Editing an antibody against a helix-turn-helix XRE domain protein

The target was a bacterial helix-turn-helix XRE domain protein. Its site combined helical and loop residues, many of them polar or positively charged.

Target sequence: MSGIRSPKELGEALRQKRKAKGLTQTAAGKPVNLVQSKISQIENGTLAIELSTLFRLLAALDLELVVQPRQKHEIKGDEW

Starting antibody Fv: VH: QITLKESGPTLVKPTQTLTLTCTVSGFSLTDYDVHWIRQPPGKALEWLGVIEDFGDTAYNAAFMSRLTITKDNSKNQVVLTMNNMDPVDTATYYCARTEDESDTLRYWGQGTLVTVSS VL: DIQMTQSPSSLSASVGDRVTITCKASQDIIDILAWYQQKPGKAPKLLIYDASTRETGVPDRFSGSGYGTDFTFTISSLQPEDIATYFCQQYYSGRHTFGQGTKLEIK

The two are predicted to dock like this:
Amino acid sequence: MSGIRSPKELGEALRQKRKAKGLTQTAAGKPVNLVQSKISQIENGTLAIELSTLFRLLAALDLELVVQPRQKHEIKGDEW
Amino acid sequence: QITLKESGPTLVKPTQTLTLTCTVSGFSLTDYDVHWIRQPPGKALEWLGVIEDFGDTAYNAAFMSRLTITKDNSKNQVVLTMNNMDPVDTATYYCARTEDESDTLRYWGQGTLVTVSS
Amino acid sequence: DIQMTQSPSSLSASVGDRVTITCKASQDIIDILAWYQQKPGKAPKLLIYDASTRETGVPDRFSGSGYGTDFTFTISSLQPEDIATYFCQQYYSGRHTFGQGTKLEIK
Repeated sequence: MSGIRSPKELGEALRQKRKAKGLTQTAAGKPVNLVQSKISQIENGTLAIELSTLFRLLAALDLELVVQPRQKHEIKGDEW
Repeated sequence: QITLKESGPTLVKPTQTLTLTCTVSGFSLTDYDVHWIRQPPGKALEWLGVIEDFGDTAYNAAFMSRLTITKDNSKNQVVLTMNNMDPVDTATYYCARTEDESDTLRYWGQGTLVTVSS
Repeated sequence: DIQMTQSPSSLSASVGDRVTITCKASQDIIDILAWYQQKPGKAPKLLIYDASTRETGVPDRFSGSGYGTDFTFTISSLQPEDIATYFCQQYYSGRHTFGQGTKLEIK
């Protein structure tokens, strides 16, 4: 529906996918050499990470990014 | 120091609901997951479930229909509720917190024995 | 759920012996396995995590190894205070599971 617009929203999507795969944060971090605390910070949107690290994590979770135009509100204009 | 302590009834009648409270100290429930584990006398440990730092839960499939874990971050309390208790549910119940850098269970409460009998 | 199978169920050994306990996972869990010691009437104590990393304060006679599905816990020289039940636990899955335990006694 709507796109991801913040690190916090991205973190929540990653968390939901990890949980859907039935993985602990420790398990999700192993393929990408991130300890549990780093996965937790990423899922909370509080860790700055390199793009290469993000893409490795996305791949490990079977996710990809789609870049699309930002959606606007259904109605926008002056009301009388 | 990091501590966890289980409290609640030690005797419950069959069909009743068990409510146990884990009171924690030395850390914030907003930062760490807390797990519930039980051990029937003389038997293996059974993982019951977890409440995560953000409030999401996961449960052992065998107990999902009658198990609820909740928490109050400001009171430092994690609450286990288990409906429809049966004598086979007699066990020592533990709460435990994860290690700083992994999902292993480093810090355990002393446990509380709950006996289910008429 | 991931099943954890320990062997043996019980073991008797003499002080100074090398003791080996094994744990097998029903699926690949990488190295995401812990070992606990539990003495009678007490809560479990974490000894080893990530298959081979000793927890702080754990004597170096305790060690672990393994990857994938087959894991080994070793006490290099058994001491009298090591009488306990030992459990493995996987934390690869968010639905954690424990082995059934190995009761260790001294002859």

Residues are numbered sequentially along each chain, not by an antibody convention. Binder residues carry VH or VL, and unprefixed residues belong to the target. Every structure and binding outcome here was computed, and nothing was measured.

At the start, the second VH binding loop faced Arg15, Lys19 and Asn44, and the third met Thr24 through Thr26. The third VL loop ran along Gly22 through Ala27, while VL Asp31 and VL Asp50 formed salt bridges with Lys30. Each step edited the best design so far, called the template.

The first step combined VL Y91S and VL S93M. VL Tyr91 had rested against Thr26 and hydrogen-bonded to Thr24 through its backbone, while VL Ser93 had only grazed Gly22 and Thr24. The pair was predicted to weaken binding greatly and was dropped. No reliable bound arrangement emerged. Losing the ring against Thr26 was a plausible cause, but the edits were not separated.

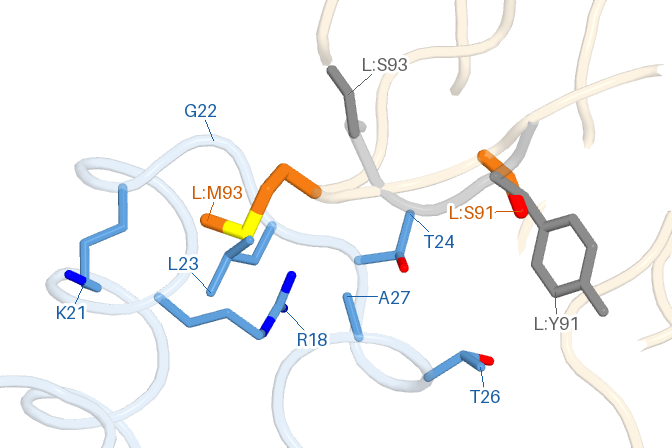
VL Y91S and VL S93M overlaid on the template's pose near Gly22, Thr24 and Thr26, with old side chains gray, new ones orange and target residues blue. The close-ups each come from a single predicted structure, whose polar contacts are dashed; a bond that most other predictions lack is treated as absent in the text.

Next came VL G94R, at a glycine whose only contact was a hydrogen bond between its backbone and that of Gly22. This variant was predicted to bind more tightly and became the template. The arginine kept that bond and lay against Lys19, Gly22 and Leu23. The added packing probably outweighed the cost of placing a positive charge near Arg18 and Lys19.

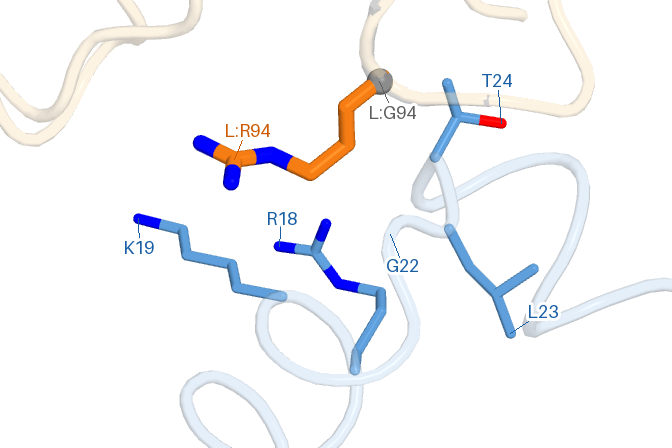
VL G94R beside Arg18, Lys19, Gly22 and Leu23.

The third step paired VL Y92Q with VL S93N. VL Tyr92 had leaned on Leu23 and Ala27, its backbone hydrogen-bonded to Thr24, whereas VL Ser93 sat at the fringe. The edits were expected to reduce affinity sharply and were discarded. The complex could not be modelled with confidence, so the loss of aromatic packing remained only a possible explanation.

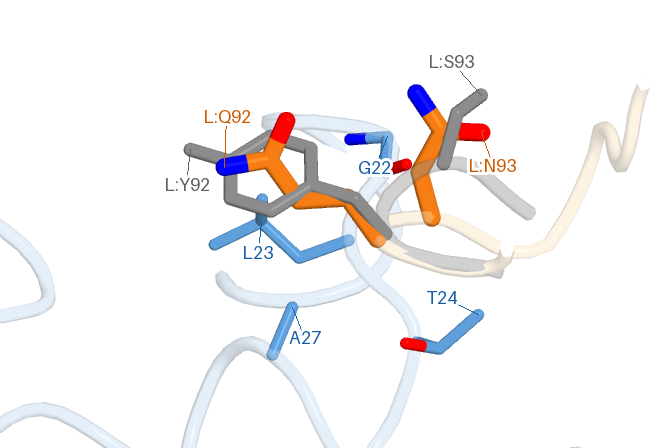
VL Y92Q and VL S93N overlaid on the template's pose near Leu23, Thr24 and Ala27.

VL R94L then replaced the arginine lying along Lys19, Gly22 and Leu23. It was predicted to be harmless but no help, so the arginine stayed. Leucine covered the same residues plus Thr24 and kept the Gly22 bond, while VH Asp103 gained a hydrogen bond to the Gln25 backbone. The tie suggested that packing mattered more here than charge.

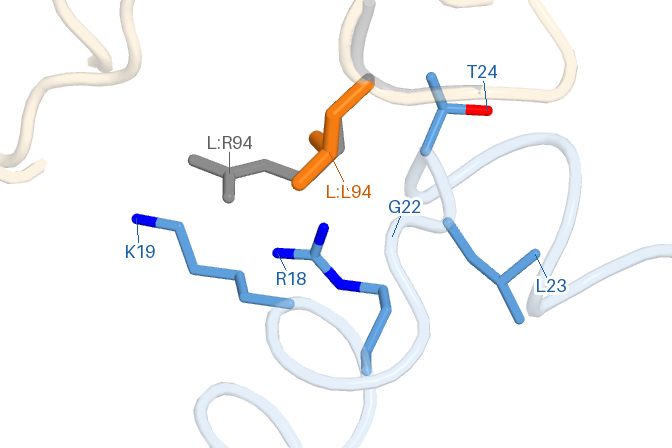
VL R94L beside Lys19, Gly22, Leu23 and Thr24.

The fifth step made VH D56N and VL Y92M. The aspartate had formed a salt bridge with Lys19, and the tyrosine had covered Leu23 and Ala27. The variant was predicted to bind much more weakly and was set aside. VH Asn56 still touched Lys19 but without the charge pairing, and VL Met92 kept Ala27 and its backbone bonding to Thr24 but lost Leu23. Either loss, or both, could have been responsible.

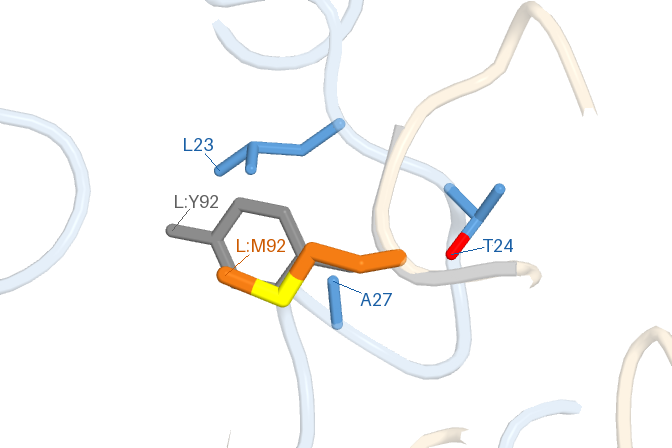
VL Y92M with Leu23, Thr24 and Ala27.

VH E101D and VH D103N followed, both in the third VH loop. VH Glu101 had skimmed Val35, Gln36 and Ser37, while VH Asp103 had sat against Thr24 and Thr26, hydrogen-bonding to the latter. Together they were predicted to strengthen binding, and both entered the template. The shorter VH Asp101 settled against Val35 and hydrogen-bonded to Ser37 and, backbone to backbone, to Gln36. VH Asn103 kept the old contacts and added a bond to the Gln25 backbone. A closer polar fit was the likely reason, though neither edit could be credited alone.

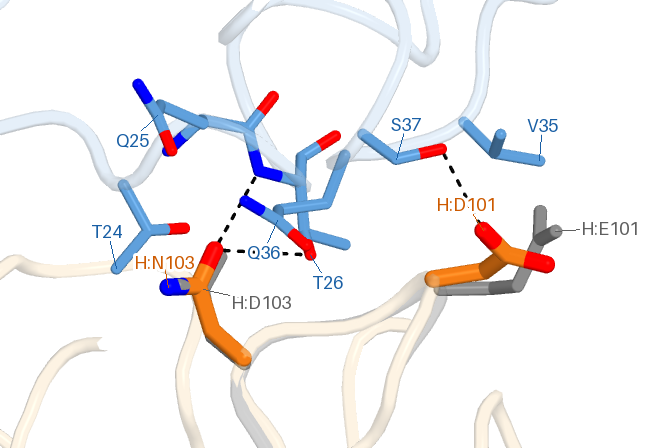
VH E101D and VH D103N with Thr24 through Thr26 and Val35 through Ser37.

VH N103S shortened the asparagine that spanned Thr24, Gln25 and Thr26. This was predicted to be harmful, and the asparagine was retained. Serine still touched Thr24 and hydrogen-bonded to Thr26, but no longer packed against Thr26 or reached the backbone of Gln25 and Thr26. It was probably too short, and new salt bridges from VH Glu52 and VH Asp53 to Arg15 did not compensate.

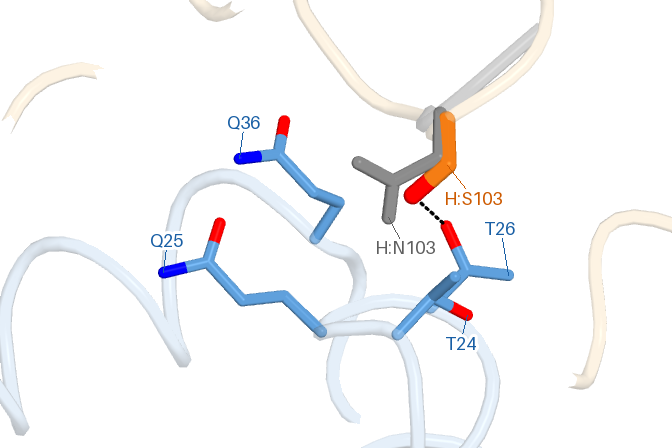
VH N103S with Thr24, Gln25 and Thr26.

In the eighth step, VH F54Q replaced a ring that lay against Arg15 and Asn44. Predicted binding was about the same, and the template stood. Glutamine stayed against Arg15 and hydrogen-bonded to Asn44, and VH Glu52 gained a salt bridge to Arg15. This polar patch apparently did not require an aromatic partner.

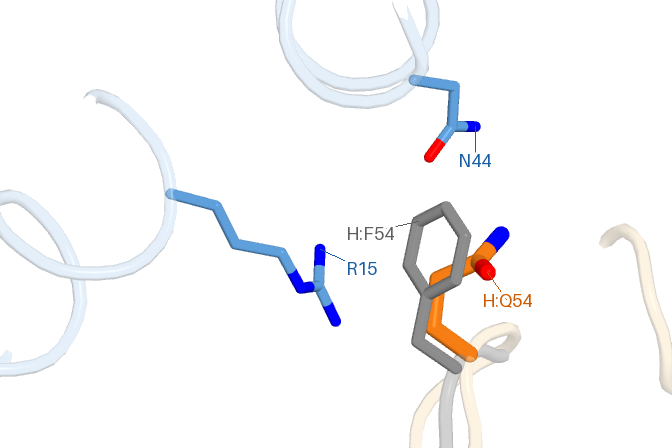
VH F54Q beside Arg15 and Asn44.

VH D100K and VH S102H came next. The aspartate had only brushed Gln36 and Ser37, while the serine's backbone had hydrogen-bonded to Gln36. The pair was expected to reduce affinity and was not kept. Both new residues made only glancing contact, that Gln36 bond vanished, and VH Asn103 lost its Gln25 bond and its packing against Thr26. The larger side chains may have displaced the loop, and lysine may also have suited the basic site poorly.

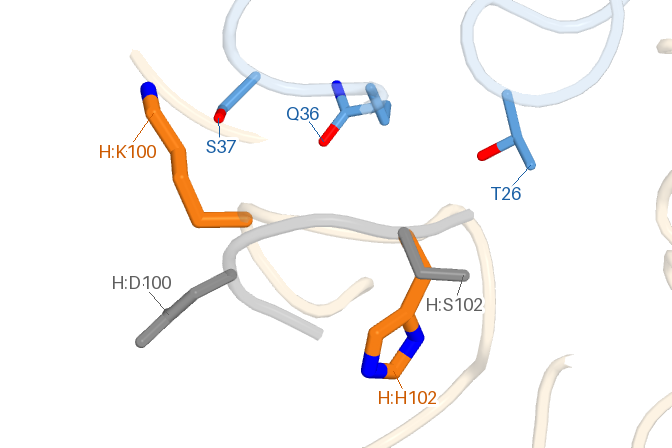
VH D100K and VH S102H near Thr26, Gln36 and Ser37.

The tenth step, VL R94G, removed the side chain that by then touched Lys19 and Gly22 through Thr24. The reversion was predicted to weaken binding, so arginine remained. Glycine held only the backbone bond to Gly22. Although VH Glu52 gained a salt bridge with Lys19, the lost packing seemed to matter more.

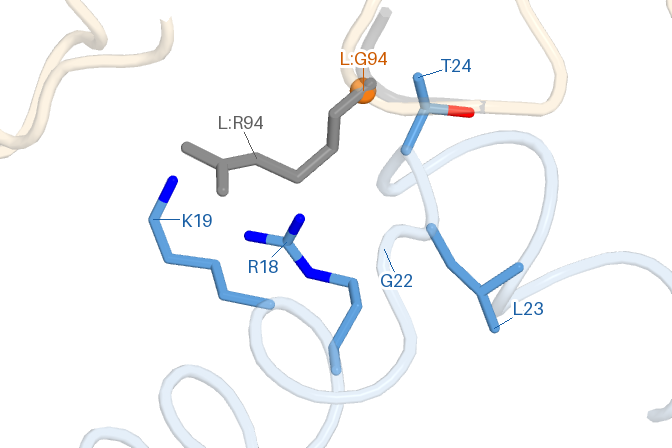
VL R94G beside Lys19, Gly22, Leu23 and Thr24.

VH F54H and VH N103H altered the ring against Arg15 and Asn44 and the amide against Thr24 through Thr26. The result was predicted to bind more weakly than the template, which was kept. VH His54 hydrogen-bonded to both its neighbours, and VH Glu52 paired with Lys19. VH His103 touched Thr24, Gln25 and Gln36 but lost the bonds to the Gln25 and Thr26 backbone. That loss echoed the serine variant and was the likelier cause, though it was not isolated.

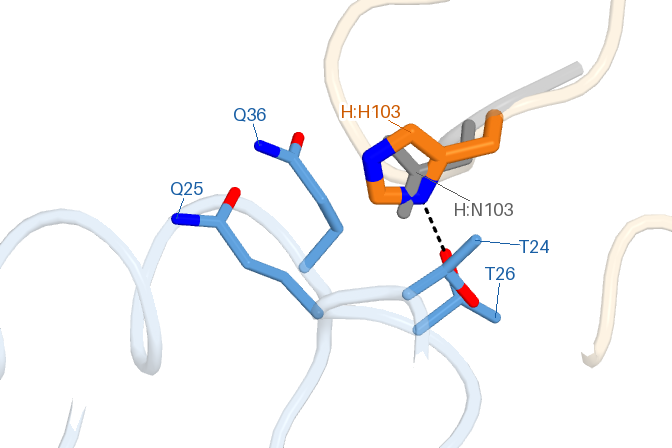
VH N103H with Thr24, Gln25, Thr26 and Gln36.

The twelfth step joined VL I32L to VL R94S. The isoleucine had nestled against Thr26, Ala27 and Lys30, and the arginine against Lys19 and Gly22 through Thr24. The combination was predicted to be harmful and was dropped. Leucine preserved the isoleucine's contacts, but serine kept only the Gly22 backbone bond, and VH Phe54 lost contact with Arg15. As with glycine, too little bulk at VL position 94 was a reasonable explanation.

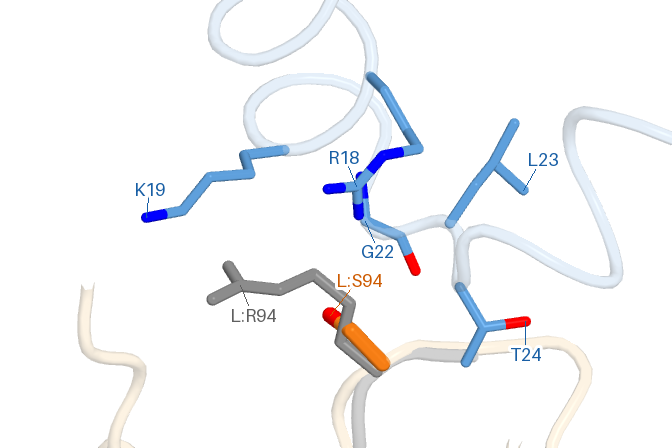
VL R94S beside Lys19, Gly22, Leu23 and Thr24.

VL Y91D, made alone, exchanged the ring resting on Thr26 for a small acid. It was expected to reduce affinity greatly, and the tyrosine stayed. Aspartate maintained the backbone bond to Thr24 but not the Thr26 contact. Lost packing, perhaps with the cost of burying an unpaired charge, probably explained the drop.

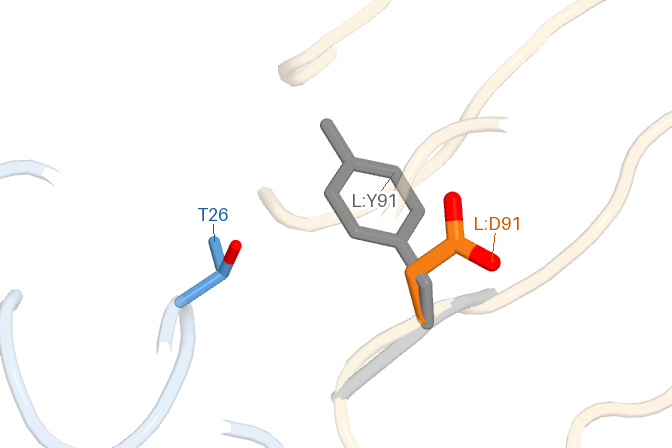
VL Y91D beside Thr26.

The fourteenth step made VH F54D and VL H96S. The phenylalanine had lain against Arg15 and Asn44, and the histidine had scarcely reached Thr24. The pair was expected to enhance affinity and was carried forward. VH Asp54 formed salt bridges with Arg15 and Lys19, while VL Ser96 had no consistent target contact. VH Glu52 also paired with Lys19, although VH Asp56 stopped packing against it. Better charge matching was an attractive explanation, but the serine could have contributed indirectly.

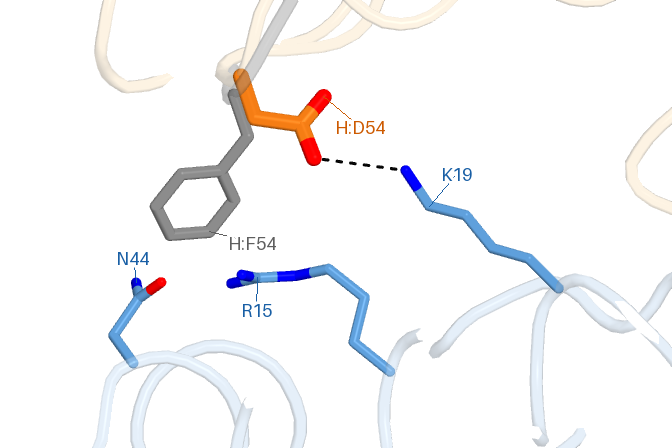
VH F54D with Arg15, Lys19 and Asn44.

VH N103T and VL S93D then changed the asparagine spanning Thr24 through Thr26 and the serine at the edge of Gly22 and Thr24. This variant was predicted to bind far more weakly and was not adopted. Threonine retained some hydrogen bonding to Thr26 but lost the packing and the bonds to the target backbone, while VL Asp93 remained peripheral. VH Asp101 also lost Val35 and Gln36. The short, branched threonine may have unsettled the loop, though harm from the new charge could not be excluded.

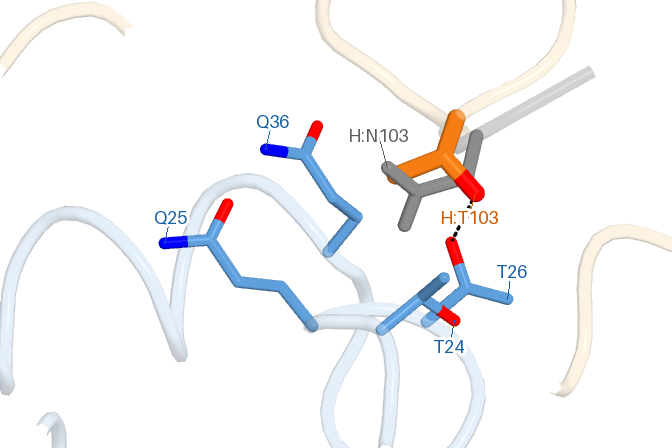
VH N103T with Thr24, Gln25, Thr26 and Gln36.

The best design was therefore that of the fourteenth step, carrying VH F54D, VH E101D, VH D103N, VL G94R and VL H96S. It was predicted to bind far more tightly than the start, with a confidently modelled interface.

Final sequence: VH: QITLKESGPTLVKPTQTLTLTCTVSGFSLTDYDVHWIRQPPGKALEWLGVIEDDGDTAYNAAFMSRLTITKDNSKNQVVLTMNNMDPVDTATYYCARTEDDSNTLRYWGQGTLVTVSS VL: DIQMTQSPSSLSASVGDRVTITCKASQDIIDILAWYQQKPGKAPKLLIYDASTRETGVPDRFSGSGYGTDFTFTISSLQPEDIATYFCQQYYSRRSTFGQGTKLEIK

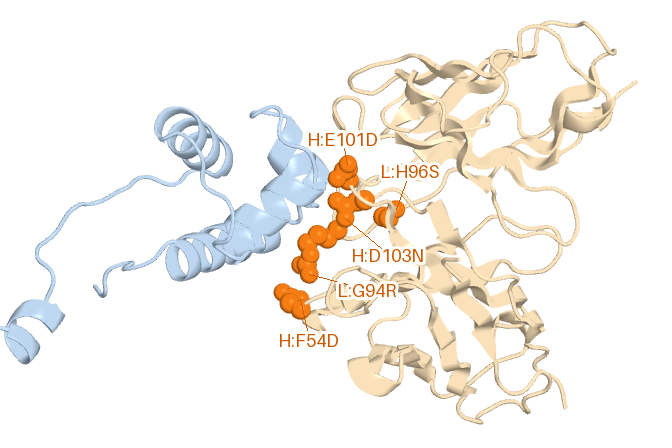
The whole final complex, with the target pale blue, the binder pale orange and side chains that differ from the start as orange spheres.

Overall, the predictions favored a binder that gripped Gly22 through Ala27 with backbone hydrogen bonds and close packing. That meant keeping the rings of VL Tyr91 and VL Tyr92, although the latter was only edited in pairs, and a substantial side chain such as arginine or leucine at VL position 94. VH Asn103 suited the Gln25 and Thr26 backbone, and the short acid VH Asp101, introduced with it, fitted Val35 through Ser37.

Around this core, the favored design met positive charges with acids: VH Glu52, VH Asp54 and VH Asp56 at the Arg15 and Lys19 patch, and VL Asp31 and VL Asp50 at Lys30, beside the hydrophobic VL Ile32. The predictions argued against replacing those tyrosines, shrinking VL position 94 to glycine or serine, crowding the third VH loop with larger basic residues, or giving VH position 103 a side chain that missed the target backbone.